# Reshaping a minibinder against a bacterial RES domain-containing protein

A phenylalanine projects from a strand of the target, a bacterial RES domain-containing protein, and meets both a helix and a strand of an 87-residue minibinder. All structures and binding outcomes here come from computation rather than measurement.

Target sequence: MIESPQPGLYRTTAPYPGQEQAIPAGVLVYVGTRDGGVPFVVRPGQNRRNRWFWGEPVVVLRAPSWAATLKRLPTEGFYTLPEELKVNGGRWLKNAIVQLGYNGEGRGILFVAEDHADEPRNVLVFAERGVLIDDALLARLVWAPILPTRADEPTG

Starting binder: GKRRWRFVLETTAIVTVSAKATLTDLQIAALGIGLAAVRKKNGDNDPFFGAGNYMYVITIRLLKDDKERGIKTYRLDIIVYEPEDDN

Predicted starting complex, target first:
Amino acid sequence: MIESPQPGLYRTTAPYPGQEQAIPAGVLVYVGTRDGGVPFVVRPGQNRRNRWFWGEPVVVLRAPSWAATLKRLPTEGFYTLPEELKVNGGRWLKNAIVQLGYNGEGRGILFVAEDHADEPRNVLVFAERGVLIDDALLARLVWAPILPTRADEPTG
Amino acid sequence: GKRRWRFVLETTAIVTVSAKATLTDLQIAALGIGLAAVRKKNGDNDPFFGAGNYMYVITIRLLKDDKERGIKTYRLDIIVYEPEDDN
């Protein structure tokens, strides 16, 4: 029985056996598959402009019991707010477009789209500094998948 | 102060969606298309996803309104800019 987790972003809940310093509890990790289907776990390295790059070490995933303790995180990307969110003396409206990212501890961070009028165009700039959110809001973000999957879907 | 922006790329997509699709739906689609194009240009097959600190300039143009099928076809034009590094 293969217990490899689905590739994606996770938060650890326990240290990786034998690599506890490299992969402690309570951190962001990526789980993926290399050539030949070999699963691996990697910590984020640098974060540049809301993008994580691979850190070190890249650890071959040989601990299925530990893998079962991972908490799957929603995919980074574009979402809309399910409700108004009050932040830093202002408010972000329901259905505002946000970008979801994560810090090194796997905590969700939202960057709101700042709409700049430049007729006739829609100009969207995302805030440079994000706002940490709790897991309850993270779970309620509305995923807006990238077209054309919705554009190519048969209508009848 | 205004930030300086450097052109990254321009891309275009033709999408056919439900006639009930909102402006927000189209904006998000355009954002996704723009980001995918940037990642491809950068050769970024990194498993980590991130929108980055880009500026997206989006033009949405209705091409066809098929009322019998309840679908619309749009042209999405996306220009992406990145902030200039200040070292």

That phenylalanine is target Phe78. The binder's second strand also pairs with target Asn122 and Leu124, while the loop before it reaches target Tyr30 and Trp54. Each step makes substitutions in the running best, the most favorable binder so far.

## Step 1: p.Ala29Lys, p.Leu31Asn and p.Asn53Glu

These substitutions are predicted to destabilize the complex severely and are discarded. In the starting binder, helix residue Ala29 touches target Leu147, Leu31 nestles against target Phe78, Leu124 and Phe126, and loop residue Asn53 forms a backbone hydrogen bond with target Arg49. The variant cannot be placed reliably. A polar amide plausibly suits Leu31's greasy surroundings poorly, though its effect is not isolated.

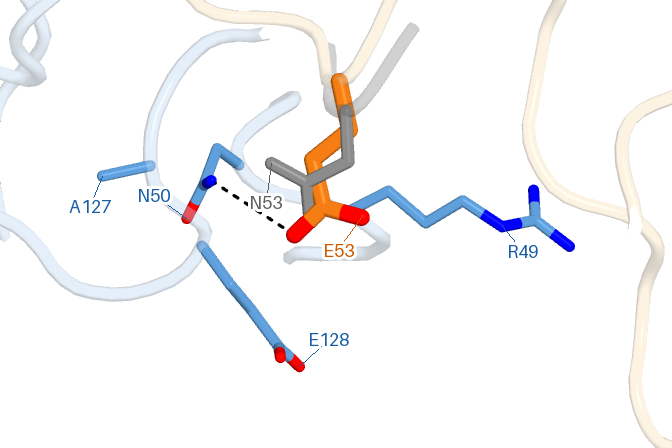
The p.Asn53Glu site, with the old side chain gray, the new one orange, and target Arg49, Asn50, Ala127 and Glu128 blue. Throughout, dashed lines are the polar contacts of just the one model drawn; the text goes by what most predictions agree on, which may be fewer bonds.

## Step 2: p.Phe48Leu and p.Ile58Ser

The pair is predicted to destabilize the complex, so the running best stands. Binder Phe48 fills a largely aromatic pocket that includes target Tyr30, Trp52 and Trp54, whereas leucine reaches only Tyr30. On the binder's second strand, Ser58 keeps the backbone hydrogen bond to target Asn122 but gives up isoleucine's packing against target Leu124. Either loss of nonpolar contact could be responsible.

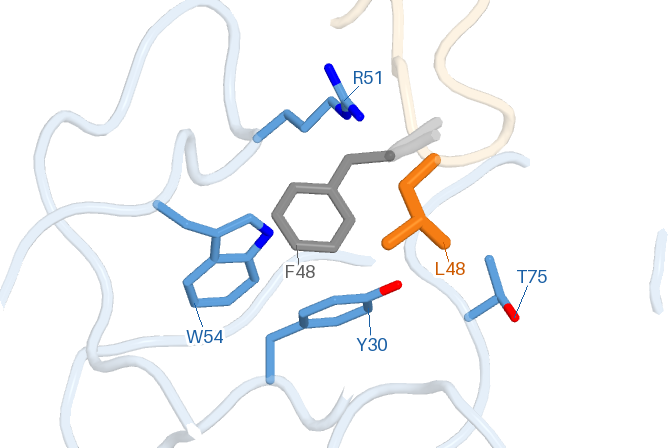
The p.Phe48Leu site near target Tyr30, Arg51 and Trp54, with the old binder laid onto the new pose.

## Step 3: p.Trp5Ser, p.Ala29Glu and p.Ile58Glu

A large destabilization is predicted, and nothing is kept. Binder Trp5, Ala29 and Ile58 rest against target Val125, Leu147 and Leu124, respectively. No dependable arrangement emerges for the variant, perhaps because polar and charged groups gain little by shedding water against these hydrocarbon side chains.

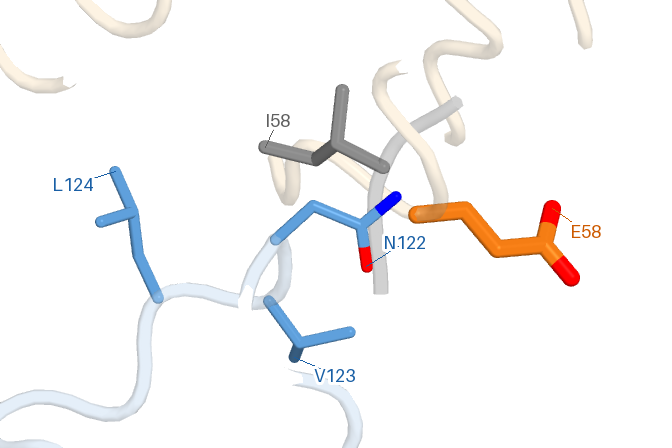
The p.Ile58Glu substitution beside target Asn122, Val123 and Leu124.

## Step 4: p.Thr16Leu, p.Phe48Ser and p.Ala51His

Predicted stability is essentially unchanged, and the starting design stays. Binder position 16, previously free of lasting contact, now grazes target Ala151. Binder Ser48 only brushes target Trp52 and Trp54, and position 51 trades target Gln99 for Glu76. The contacts do not explain why losing the aromatic ring costs so little, although the other substitutions may compensate.

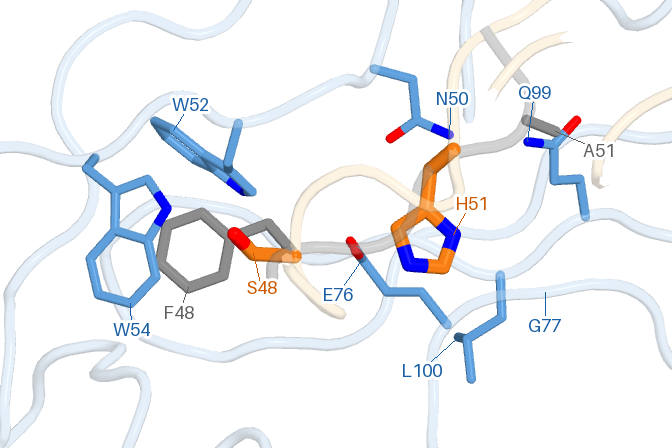
The p.Phe48Ser and p.Ala51His sites with target Trp52, Trp54, Glu76 and Gln99.

## Step 5: p.Arg3Lys, p.Asp25Trp and p.Phe48Val

This combination is predicted to destabilize the complex greatly and is dropped. Beforehand, binder Arg3 forms a salt bridge with target Glu128, Asp25 has no steady partner, and Phe48 occupies its pocket. The variant's position is uncertain. Since serine is tolerated at 48 in step 4, the lost ring alone is an incomplete explanation, and the shorter lysine or bulky tryptophan may contribute.

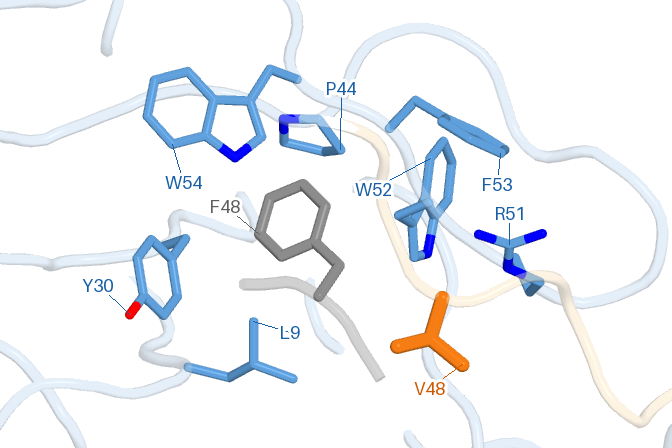
The p.Phe48Val site among target Tyr30, Trp52 and Trp54, with the variant laid onto the earlier pose.

## Step 6: p.Leu31Arg and p.Gly32Ile

Together, these helix substitutions are predicted to destabilize the complex sharply, and neither is retained. Binder Leu31 lies against target Phe78 and Phe126, while Gly32 just skims Phe78. With no trustworthy model of the variant, a buried charge at 31 and crowding by a branched side chain at 32 both remain possible causes.

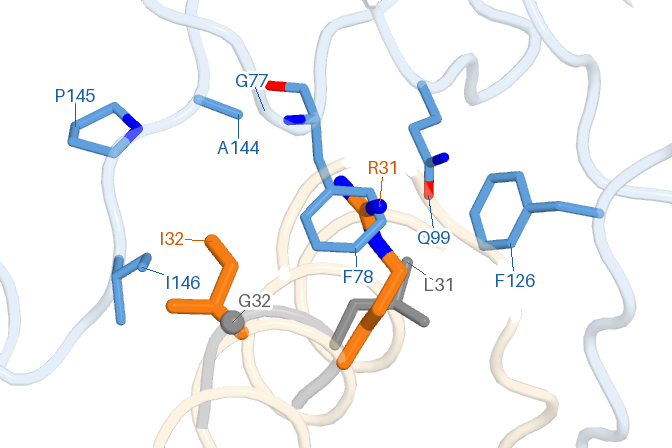
The p.Leu31Arg and p.Gly32Ile sites near target Phe78 and Phe126, with the variant laid onto the earlier pose.

## Step 7: p.Ala29Leu, p.Phe49Leu and p.Met55Lys

The complex is predicted to be about as stable as before, so the running best holds. Binder Leu29 still meets target Leu147, while Leu49 loses phenylalanine's contact with target Glu76. Binder Lys55 lies across target Val123 and Val125 as methionine does, suggesting that its hydrocarbon stem can do the same job.

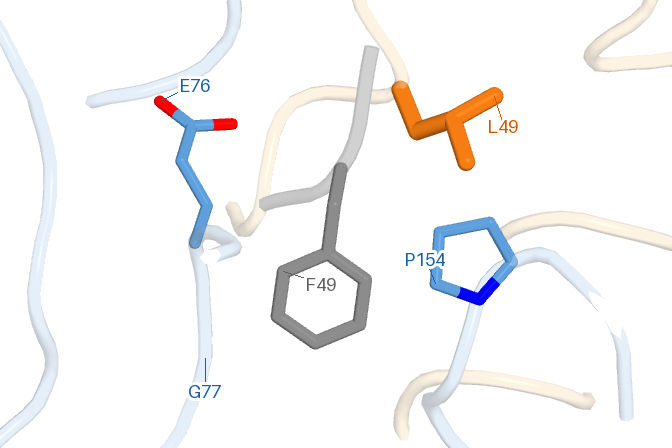
The p.Phe49Leu substitution with target Glu76, Gly77 and Pro154.

## Step 8: p.Ile28Val, p.Gly32Arg and p.Met55Lys

This set is predicted to stabilize the complex, and all three substitutions enter the running best. Binder Val28 keeps isoleucine's contact with target Ile97 but releases Ala144. Where glycine offers almost nothing, binder Arg32 lies against target Phe78 and Trp143 and hydrogen-bonds to the Phe78 backbone. Binder Lys55 retains its packing and adds a salt bridge to target Glu119.

Arginine's flexible stem and polar tip offer an appealing explanation, since Lys55 also appears in the neutral step 7, but no variant tests it alone.

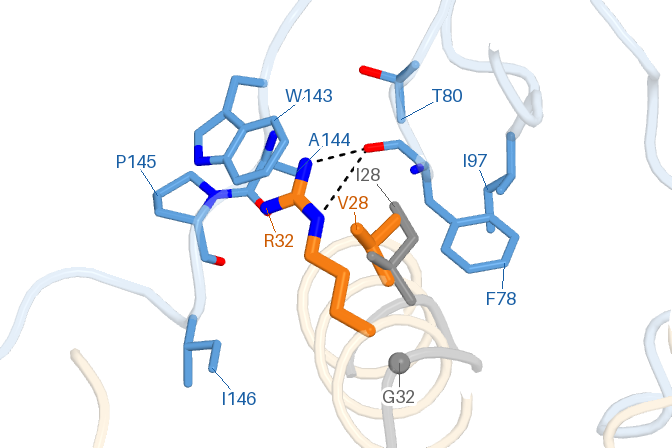
The p.Ile28Val and p.Gly32Arg sites with target Phe78, Ile97, Trp143 and Ala144.

## Step 9: p.Lys2Asp and p.Thr24Tyr

Destabilization is predicted, so the step 8 design stays. Binder Lys2 lightly touches target Asp118, whereas aspartate loses that contact and may be repelled. On the helix, Thr24 sits against target Ile97, which the larger tyrosine merely grazes. Extra bulk need not mean closer packing.

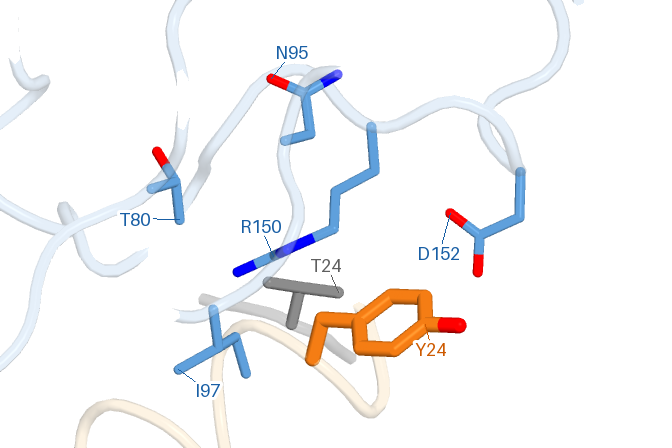
The p.Thr24Tyr substitution near target Thr80, Asn95 and Ile97.

## Step 10: p.Val15Asn, p.Arg32Ile and p.Phe49Leu

These changes are predicted to destabilize the complex heavily and are set aside. In the running best, Val15 brushes target Ile146, Arg32 engages target Phe78 and Trp143, and Phe49 now reaches target Leu9, Tyr30, Pro44 and Trp52. The variant finds no convincing fit. Isoleucine cannot supply arginine's side-chain hydrogen bond, and leucine may fill the aromatic pocket less well.

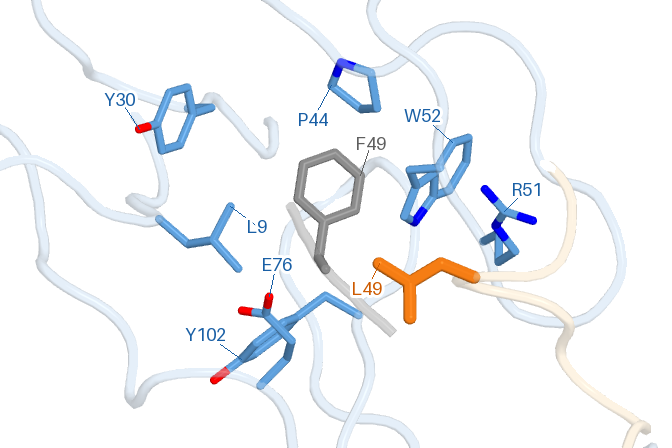
The p.Phe49Leu site among target Leu9, Tyr30, Pro44 and Trp52, with the variant laid onto the earlier pose.

## Step 11: p.Gln27Lys and p.Gly52Arg

The pair is predicted to stabilize the complex and is carried forward. Binder Gln27 touches target Ile97 and hydrogen-bonds to Asn122. Lysine rests against both and adds a salt bridge to target Asp115. Binder Arg52 keeps glycine's backbone hydrogen bond to target Gln99, loses the one to Asn50, and leans on target Arg51 despite their like charges.

Binder Phe48 also gains target Leu9, Leu28 and Val29 as its neighbor Phe49 loses pocket contacts. The salt bridge, the rearranged loop or both could account for the gain.

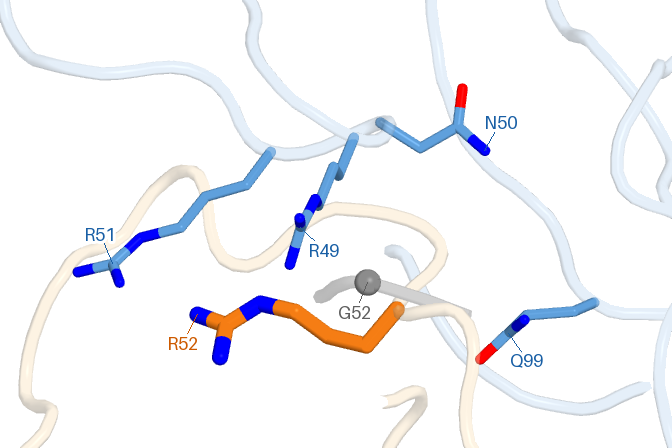
The p.Gly52Arg substitution with target Arg49, Asn50, Arg51 and Gln99.

## Step 12: p.Leu35Ile and p.Tyr56Ile

Here the prediction is a destabilized complex, and neither substitution is kept. Binder position 35 touches target Phe78 with either side chain. Binder Ile56 preserves backbone pairing with target Leu124 but loses tyrosine's contacts with target Phe78 and Phe126. Binder Arg32 and Ile58 also lose packing, suggesting that the ring supports the surrounding interface.

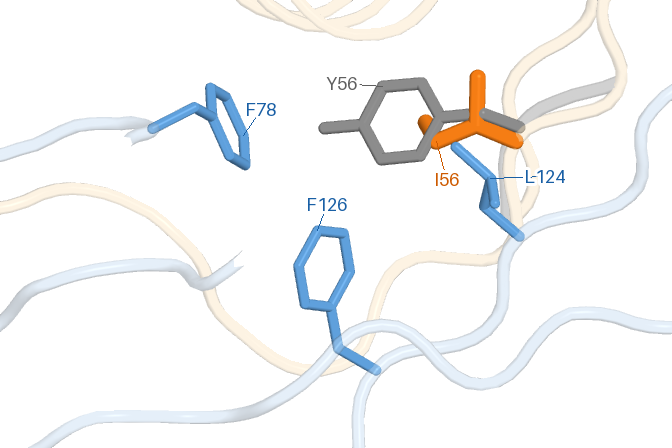
The p.Tyr56Ile substitution beside target Phe78, Leu124 and Phe126.

## Step 13: p.Ala29Leu, p.Phe49Glu and p.Lys55Met

No appreciable change in stability is predicted, leaving the step 11 design in place. Binder Leu29 skims target Leu147, which alanine no longer steadily touches. Binder Glu49 loses the ring's packing on target Glu76 but keeps the backbone hydrogen bond, and Met55 covers the same target valines as lysine. These positions appear fairly permissive.

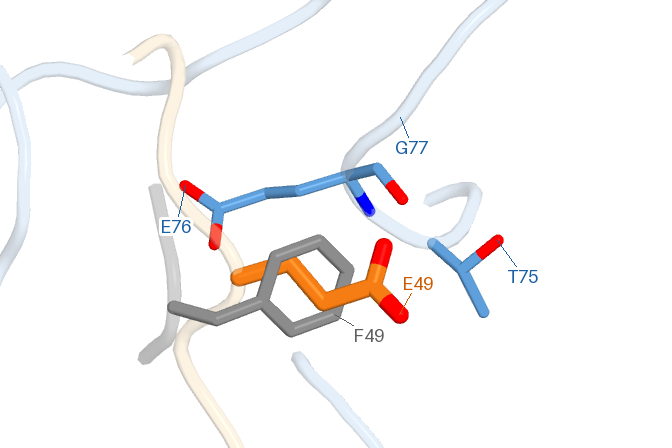
The p.Phe49Glu substitution near target Thr75, Glu76 and Gly77.

## Step 14: p.Pro47Tyr, p.Tyr56Leu and p.Ile58Leu

The trio is predicted to destabilize the complex profoundly and is rejected. Binder Tyr47 keeps proline's contact with target Tyr30 but not Trp54. Binder Leu56 loses target Phe78 and Phe126, and Leu58 rests on target Asn122 instead of Leu124. The binder shifts, and its Lys27 salt bridge breaks. Backbone pairing survives, so it seems insufficient without well-fitting side chains.

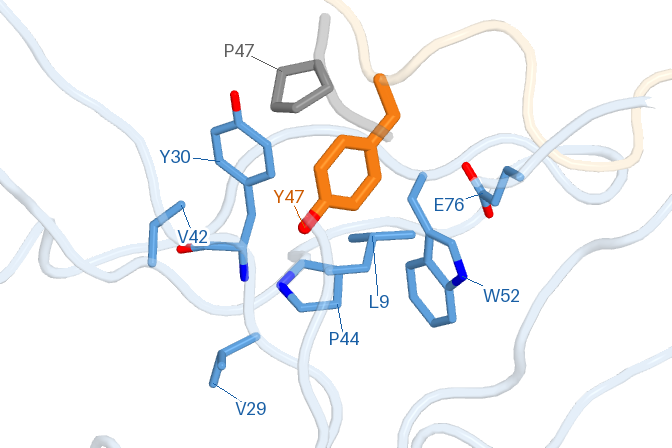
The p.Pro47Tyr substitution with target Tyr30, Pro44 and Trp52.

## Step 15: p.Asn42Arg and p.Gly43Asn

Predicted stability holds roughly level, and the running best is unchanged. These binder positions, where the helix gives way to the loop, make no lasting target contact before or after, which probably explains the indifference.

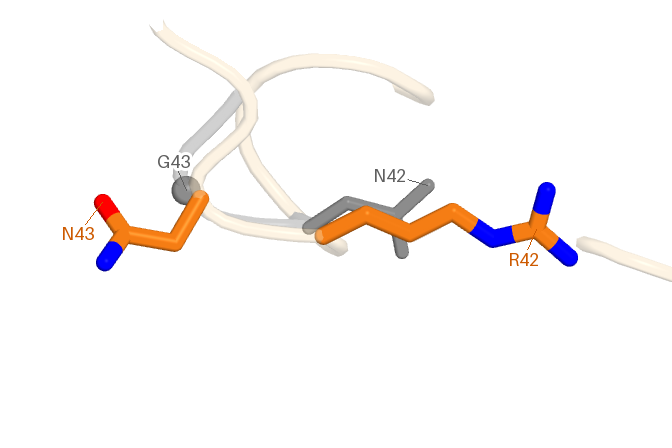
The p.Asn42Arg and p.Gly43Asn sites, with no target residue close enough to draw.

## What the predictions favor

The step 11 design is the best overall, combining p.Gln27Lys, p.Ile28Val, p.Gly32Arg, p.Gly52Arg and p.Met55Lys. Its interface is confidently modelled, and its complex is predicted to be more stable than the starting one.

Final binder: GKRRWRFVLETTAIVTVSAKATLTDLKVAALRIGLAAVRKKNGDNDPFFGARNYKYVITIRLLKDDKERGIKTYRLDIIVYEPEDDN

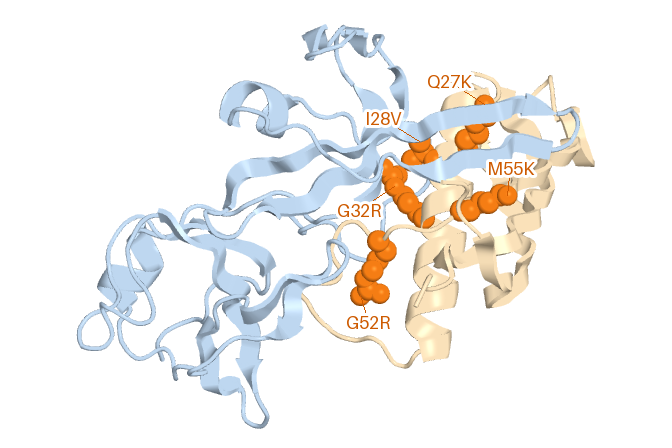
The final complex, with the target pale blue, the binder pale orange and side chains that differ from the start as orange spheres.

The predictions favor surrounding target Phe78 with aliphatic side chains at binder positions 31 and 35, an aromatic ring at 56 and arginine at 32. They also favor lysine at 27 facing target Asp115, and isoleucine at 58 on a strand paired with the target's. Binder Pro47 and Phe48 cover the aromatic pocket, although one combination tolerates losing Phe48. Binder position 55 accepts either lysine or methionine.

Because substitutions always come in groups, the warnings are inferences: avoid polar groups at binder positions 31 and 58, isoleucine at 32, and aliphatic replacements for Tyr56.